# A two-helix minibinder on the bS18 alanine N-acetyltransferase

The target is the bacterial [Ribosomal protein bS18]-alanine N-acetyltransferase, the enzyme that acetylates the N-terminal alanine of ribosomal protein bS18. The binder is a 63-residue minibinder. Nothing described here was made or tested at the bench: the structures are models, and every effect on binding is a prediction.

Target sequence: MSLLVQVTSDNIVHYLEEIVAIENQSFISPWSPSAFLEEVHNPISQLWLVEADRMVAGYVCFWIFSQEIQLLDIAVHPLKRQAGLGGLLMHQMFKLGAAEQIKAVWLEVRPSNESARRLYEKMGFQEAGRRPGYYRDTHEEAIVMRLLL

Starting design: MKEIVEKLLKIFAKLYKRFLKRISKRKDKNEAADERRAFIRKVFIRIMKILVKLYKKLEKEEQ

In silico complex, binder last:
């Protein structure tokens, strides 16, 4: 049974260790614990997680502002990558976007991250541009993708 | 005026996103570097709070 939870400054202490553990296993250059702690104070930011089997199984961080969503970070626990948890988190983001009359969702993704690109394409995102040298660890460009709502 | 504040907020959000996505070099594990990045994030977030508050005030005044 899966449960969606908004992470706020009031409850992040209960989830932070699990979020950071997933982050560290998911990315070459993970966000620090302090980045999550501070982001819940950002007035345009939302952080949501999904619990499965009483554990954090994934999370999504995005900005809502000016009729747009900027997807910043999304990850699913490696052992919980069953069909649908990434989609469930994305659906929650889209649902909140519809309530705010959002017209577009934007994200950046590494060219080398083929699985994320396939997921985003399947969900209807299309390439909208590239940013040279965006990822400083690899000097890769970013692929900018957009979903029109 | 509201449109100018909205544009400033978009610019600041873009700069902050690039800062958040900035990939730490392999040796950025030391405490001093972590503290500096946390301070910079707090500064960005404070500016974002100011701009969002101003935007909402201007939006309300347009009614």
């Amino acid at each position: 049974m899966s449960l969606l939870v908004q992470v706020t400054s009031d409850n992040i202490v209960h989830y932070l260790e699990e979020i950071v553990a997933i982050e560290n296993q998911s990315f070459i250059s993970p966000w620090s614990p302090s980045a999550f702690l501070e982001e819940v104070h950002n007035p345009i930011s939302q952080l949501w997680l999904v619990e499965a089997d009483r554990m954090v199984a994934g999370y999504v961080c995005f900005w809502i502002f000016s009729q747009e969503i900027q997807l910043l970070d999304i990850a699913v626990h490696p052992l919980k990558r069953q069909a649908g948890l990434g989609g469930l988190l994305m659906h929650q983001m889209f649902k909140l976007g519809a309530a705010e009359q959002i017209k577009a969702v934007w994200l950046e993704v590494r060219p080398s991250n083929e699985s994320a690109r396939r997921l985003y394409e399947k969900m209807g995102f299309q390439e909208a541009g590239r940013r040279p040298g965006y990822y400083r660890d690899t000097h890769e460009e970013a692929i900018v993708m957009r979903l029109l709502l | 005026m509201k449109e100018i504040v909205e544009k400033l907020l978009k610019i600041f959000a873009k700069l902050y996103k690039r800062f958040l996505k900035r990939i730490s070099k392999r040796k950025d594990k030391n405490e001093a570097a972590d503290e500096r990045r946390a301070f910079i994030r707090k500064v960005f977030i404070r500016i974002m709070k100011i701009l969002v508050k101003l935007y909402k005030k201007l939006e309300k005044e347009e009614q």

The starting design sat on the target with two helices joined by a loop. Helix 1 ran along a strand surface containing the target's W63, F65, Q70 and L72. There the binder's L9 and E6 lay against F65, A13 and Y16 met W63, and K17 reached Q70 and paired with the acidic E108. Further along, K21 touched L72 and Y134.

Helix 2 covered the target's helical edge and the loop beside it. R41 contacted S32, S34, A35 and E38; I45 lay over E38, H41 and N42; and M48, K49 and V52 gathered around P43. The site therefore mixes aromatic and greasy patches with acidic residues (E38, E39, E108) and a few basic ones (R131, R136). The starting design was the first reference, and each variant below carried one swap against the reference of its moment.

## A13->E

This variant replaced the small alanine at position 13, on helix 1 facing the target's W63, with glutamate. The modelled interface deteriorated badly, and the reference kept A13. Both side chains touched W63, so contact alone does not account for the drop. Elsewhere, the binder's K17 gained contact with Q70, while R41 lost its hydrogen bond to S32. A likely reason is that a larger, charged side chain suits the space against a tryptophan less well than a small nonpolar one.

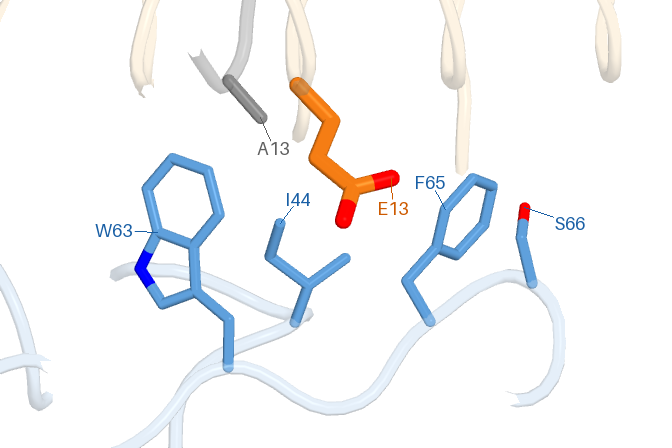
Close-up of A13->E, with the old side chain in gray, the new one in orange and target residues I44, W63, F65 and S66 in blue. The close-ups each come from a single predicted structure, whose polar contacts are dashed; the text follows the consensus of the predictions, so the two can differ.

## R41->K

Here the arginine at position 41, on helix 2, became lysine, which keeps the positive charge. Even so, predicted affinity decreased sharply, and R41 stayed. The arginine had hydrogen-bonded to S32 and S34, rested on A35 and formed a salt bridge with E38. The lysine kept the bond to S34 and touched E38, but lost the rest. Some helix 1 contacts went too, including K21's hydrogen bond to the backbone of L72. Lysine has fewer hydrogen-bonding groups than arginine, which probably explains part of the loss: here, charge alone was not enough.

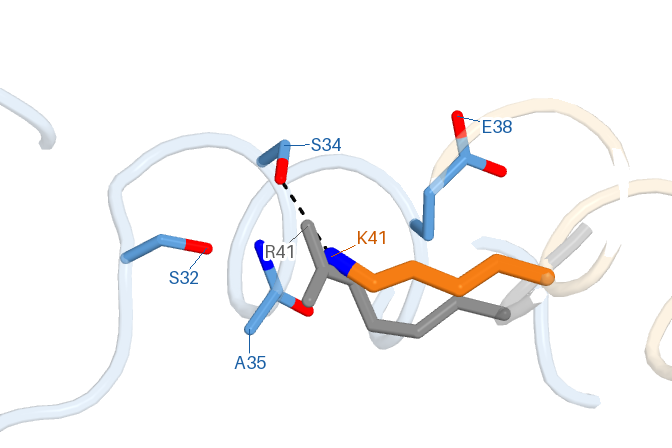
Close-up of R41->K with target residues S32, S34, A35 and E38.

## L9->T

At position 9, on helix 1 against the target's F65, leucine was exchanged for the smaller, more polar threonine. This variant was predicted to bind more tightly than the starting design, so T9 was carried forward into a new reference. Threonine still touched F65, and the binder's Y55, on helix 2, now reached the same phenylalanine. Perhaps the smaller side chain left room for that aromatic contact, though the contacts only suggest it.

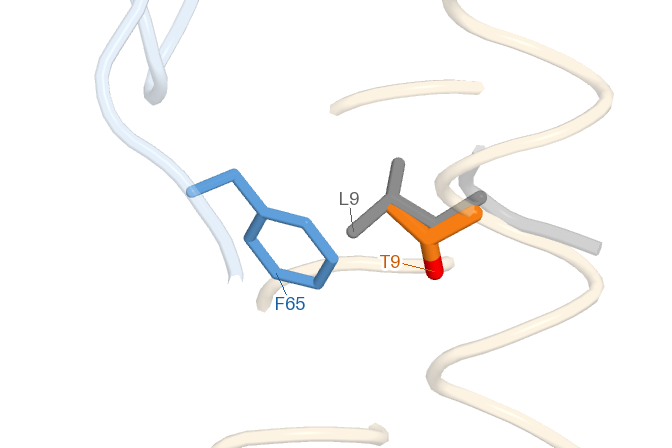
Close-up of L9->T with target residue F65.

## Y16->D

The next variant, built on the T9 reference, put aspartate in place of tyrosine at position 16, in the middle of helix 1. The modelled interface deteriorated severely, and Y16 was retained. The tyrosine had lain against W63 and hydrogen-bonded to E39. With aspartate, the model no longer settled on a trustworthy placement of the binder, so no replacement contacts can be read. Aspartate has no ring to offer W63 and brings a negative charge towards the acidic E39, a plausible double penalty.

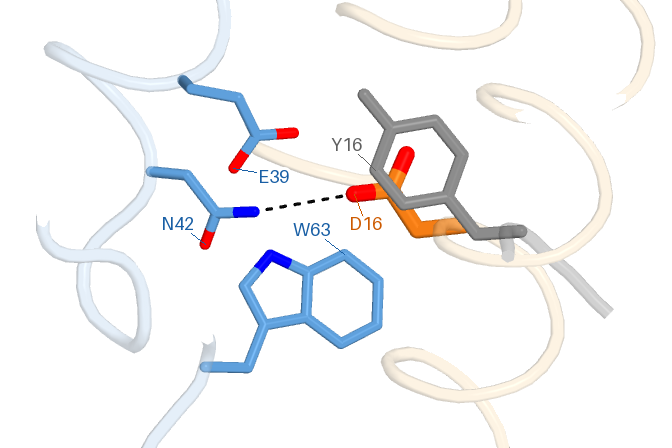
Close-up of Y16->D with target residues E39, N42 and W63.

## I45->L

Isoleucine 45, on helix 2, gave way to leucine, a side chain of the same size and greasiness but a different shape. Predicted affinity decreased, clearly though not drastically, and I45 remained. The isoleucine had covered E38, H41 and N42; the leucine kept E38 and N42 but lost H41. The binder's Y16 also lost its hydrogen bond to E39, and a salt bridge between R41 and E38 did not make up for these losses. Since the two side chains are so alike chemically, shape is the likeliest difference.

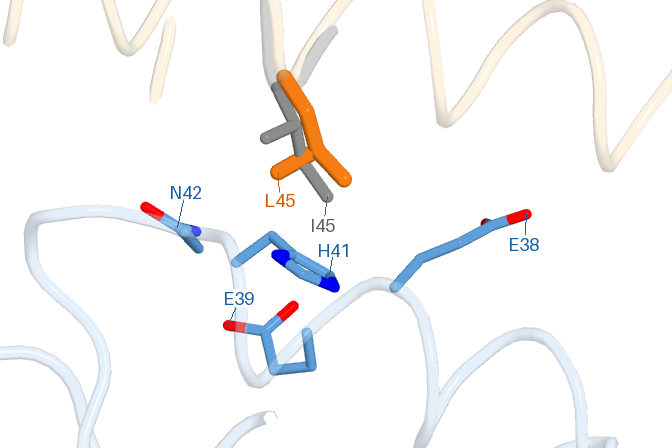
Close-up of I45->L with target residues E38, E39, H41 and N42.

## K42->Y

This swap turned lysine 42, on helix 2, into tyrosine. The variant was predicted to bind much more weakly, and K42 was kept. In the reference, the lysine lay along the target's E38 and formed a salt bridge with it. The tyrosine made only marginal contact with E38, the whole binder shifted on the target, and K21 lost its hydrogen bond to the backbone of L72. A neutral ring cannot replace a positive charge beside a glutamate, which may be where the trouble began.

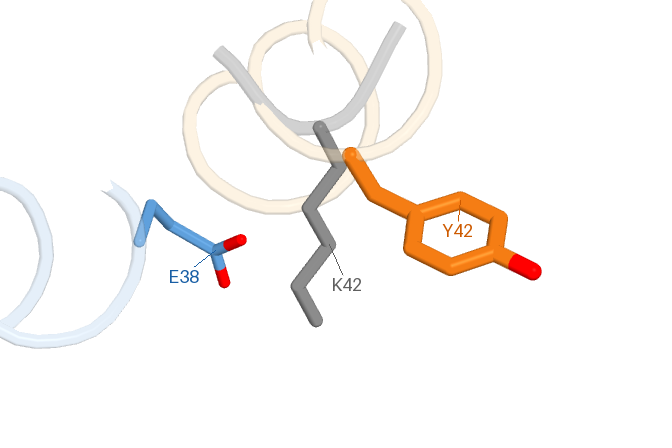
Close-up of K42->Y with target residue E38.

## M48->K

Methionine 48, on helix 2, was replaced by lysine. The modelled interface deteriorated steeply, leaving M48 in the reference. The methionine had nestled against P43 and I44, a nonpolar corner of the target. With lysine the model lost confidence in where the binder sits, so its contacts cannot be interpreted. The inference is simple: a charged side chain is a poor substitute for a greasy one against proline and isoleucine.

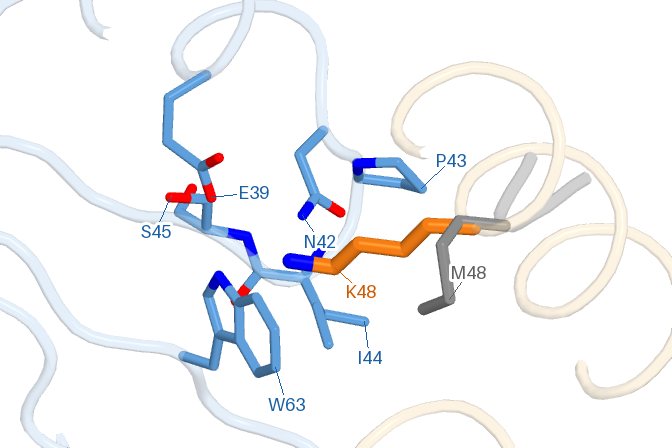
Close-up of M48->K, the variant laid onto the earlier design's pose, with target residues E39, N42, P43, I44, S45 and W63.

## R26->K

In the loop between the helices, arginine 26 became lysine. Predicted affinity was essentially unchanged, and the reference stood. The arginine had only grazed S29, and the lysine held no lasting contact with the target. A salt bridge between the binder's R41 and E38 appeared, without visible benefit. A side chain that contributes so little probably has little to lose.

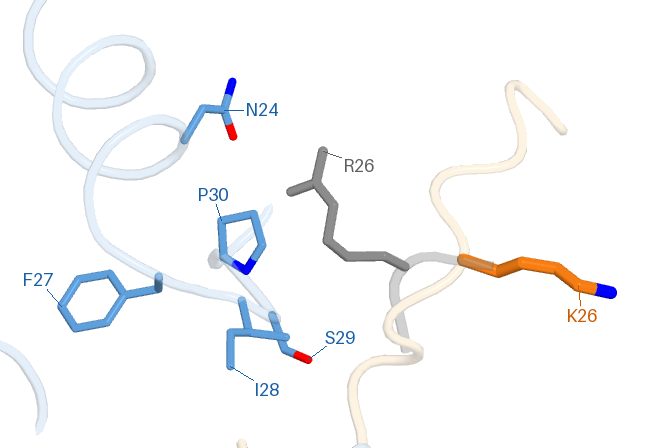
Close-up of R26->K with target residues N24, F27, I28, S29 and P30.

## K49->Q

Lysine 49, on helix 2, was changed to glutamine, removing a positive charge. The modelled interface neither improved nor deteriorated to any meaningful degree, and K49 stayed. The lysine had rested on H41 and P43. The glutamine kept P43 and hydrogen-bonded to the backbone of H41. One reasonable reading is that neither contact depends on the charge, so a neutral polar side chain serves about as well.

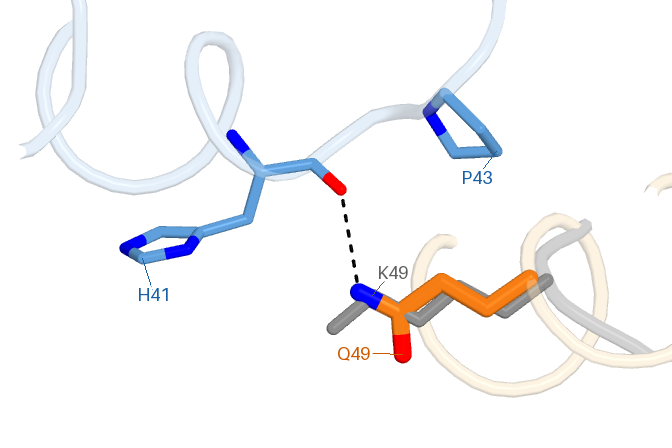
Close-up of K49->Q with target residues H41 and P43.

## K25->G

Another loop residue, lysine 25, was cut back to glycine, which has no side chain to speak of. The variant was predicted to bind about as well as the reference, which was left as it was. K25 had brushed S29 and R136; G25 came just as lightly near S29, P30 and W31. R41 again gained a salt bridge with E38, with no overall gain. The lysine side chain was probably doing little here.

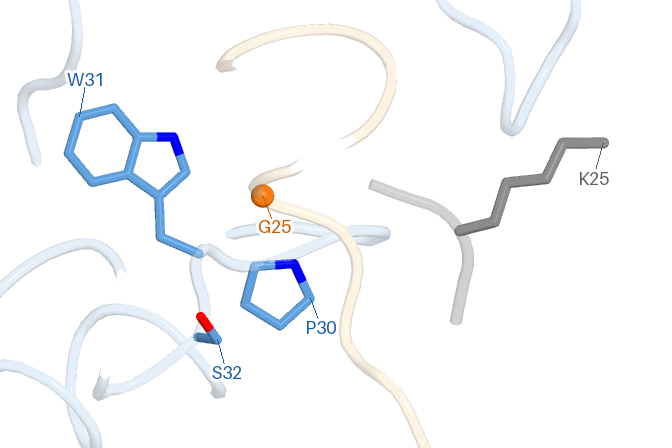
Close-up of K25->G, the old binder laid onto the new pose, with target residues P30, W31 and S32.

## S24->V

Serine 24, at the start of the loop, was swapped for the nonpolar valine. Predicted affinity held level, and S24 stayed. The serine had touched S29 and hydrogen-bonded to it through its own backbone; the valine kept no steady contact with the target. Losing those contacts without a penalty suggests that they added little to the predicted binding.

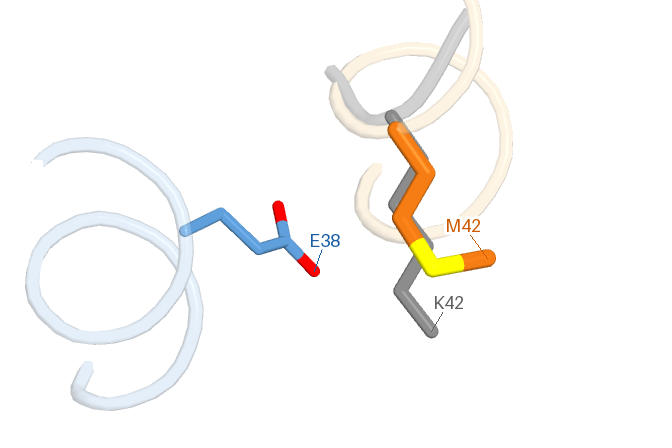
Close-up of K42->M with target residue E38.## K42->M

This variant was modelled just before S24->V, against the same T9 reference. It returned to position 42 on helix 2, putting methionine in place of lysine. Predicted affinity decreased, plainly but less than with tyrosine, and K42 stayed. Methionine still lay against E38 but could not form the salt bridge, and K21 again lost its hydrogen bond to the backbone of L72. Both neutral replacements at this position fell short, consistent with a useful positive charge beside E38.

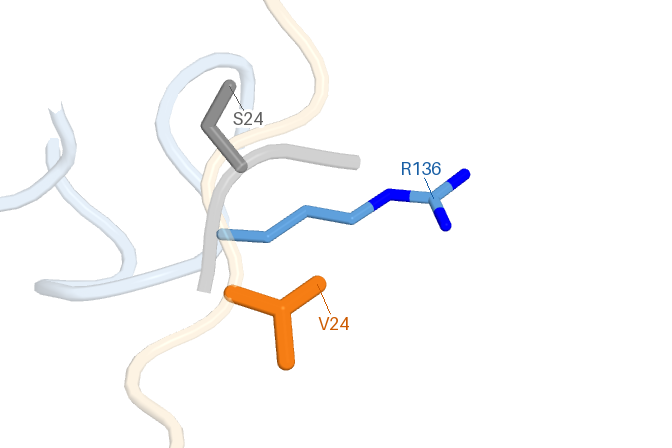
Close-up of S24->V, the old binder laid onto the new pose, with target residue R136.

## K21->Q

Lysine 21, towards the end of helix 1, was exchanged for glutamine. The modelled interface improved clearly, and Q21 joined T9 in the new reference. The lysine had hydrogen-bonded to the backbone of L72 and touched L72 and Y134. The glutamine kept the backbone bond and added a hydrogen bond to W31. Nearby, the binder's L20 reached W31, and R22 contacted Y134 and hydrogen-bonded to its backbone. A neutral side chain able to form several hydrogen bonds seems to suit this spot, although the neighbours' new contacts may matter as much.

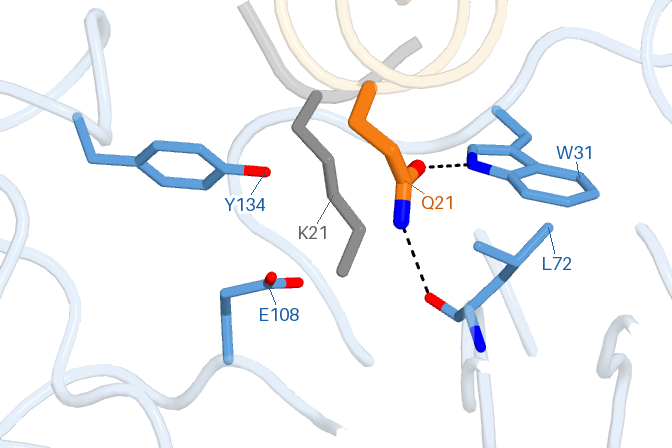
Close-up of K21->Q with target residues W31, L72, E108 and Y134.

## V52->I

With T9 and Q21 both in place, valine 52 on helix 2 became isoleucine, one carbon larger. Predicted affinity barely moved, and V52 was kept. The valine had touched P43 alone; the isoleucine touched P43, I44 and F65. The contacts do not explain why this wider reach brought no gain.

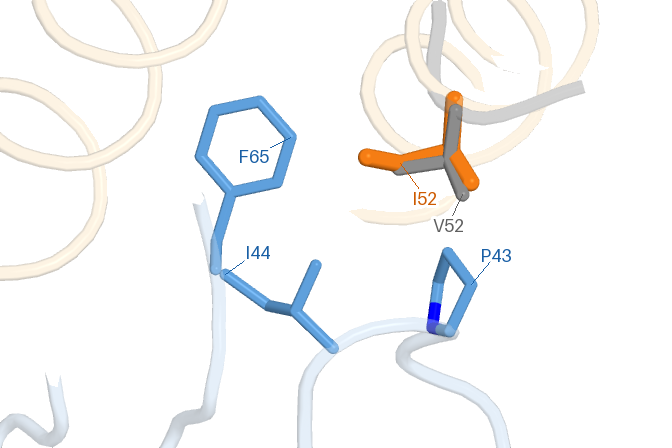
Close-up of V52->I with target residues P43, I44 and F65.

## A38->L

Near the start of helix 2, alanine 38 was enlarged to leucine. This variant was predicted to bind far more weakly, and the reference kept A38. The alanine had come only lightly near S34 and E38, while the leucine pressed against E38. In exchange, Q21 lost its hydrogen bond to W31 and L20 lost its contact with the same residue. K10 traded its packing on S66 for a hydrogen bond. The added bulk may have disturbed how the helices sit, since the losses fell on helix 1.

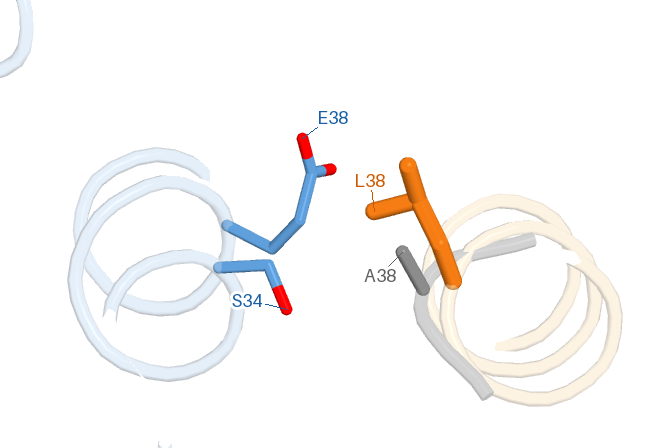
Close-up of A38->L with target residues S34 and E38.

## M48->K, with T9 and Q21 in place

The lysine swap at position 48 was modelled again, now in the updated reference. Once more the modelled interface deteriorated severely, and M48 stayed. The methionine still sat against P43 and I44, and with lysine the binder again had no reliable placement. The Q21 background did not rescue the swap, which fits the earlier inference that this nonpolar corner disfavors a charge.

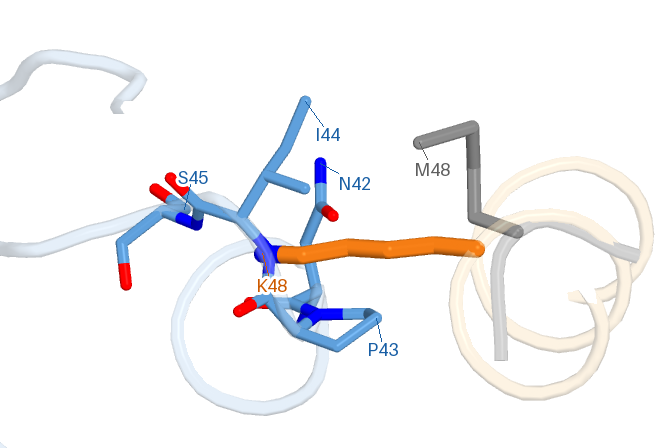
Close-up of M48->K, the variant laid onto the earlier design's pose, with target residues N42, P43, I44 and S45.

## The final design

The best design overall was the starting sequence with two swaps, L9->T and K21->Q. It is predicted to bind much more tightly than the start, and its interface was modelled with confidence.

Final design: MKEIVEKLTKIFAKLYKRFLQRISKRKDKNEAADERRAFIRKVFIRIMKILVKLYKKLEKEEQ

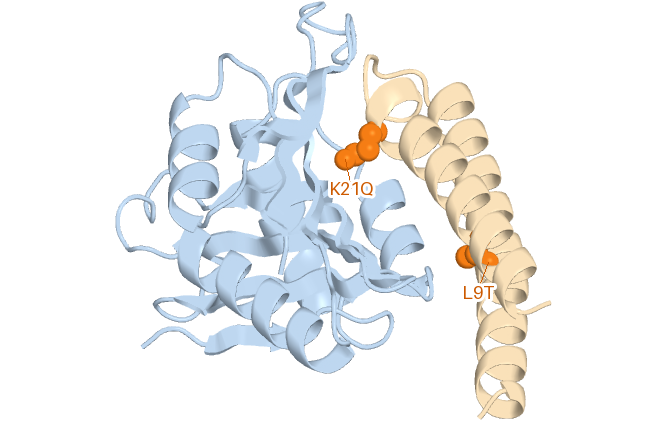
The whole final complex, with the target in pale blue, the binder in pale orange and the side chains that differ from the start as orange spheres.

## What this target wants from a binder

On helix 1, the predictions favor a small nonpolar residue at position 13 and an aromatic one that can also hydrogen-bond at position 16, where W63 and E39 are the partners. Only glutamate and aspartate were tried at these positions, so other replacements remain open. Position 9, against F65, favored threonine over leucine. Position 21 favored glutamine over lysine, near W31 and the backbone of L72.

On helix 2, the predictions favor arginine at 41, where lysine kept the charge but lost much of the hydrogen bonding, and a positively charged lysine at 42 beside E38, where tyrosine and methionine both did worse. Isoleucine was preferred to leucine at 45, and methionine to lysine at 48, against P43 and I44. Position 38 favored a small residue over leucine.

The loop positions 24, 25 and 26 tolerated the single swaps tried, as did 49 and 52 on helix 2, so they look like freer places to adjust other properties. K17, which meets W63, L72, Q70 and E108, was never varied; its contacts suggest importance but do not prove it.

What the predictions advise against is an acidic group near W63, a charge in the P43 and I44 corner, and extra bulk at position 38. They also caution against counting contacts: V52->I gained some without benefit, and S24->V lost some without harm.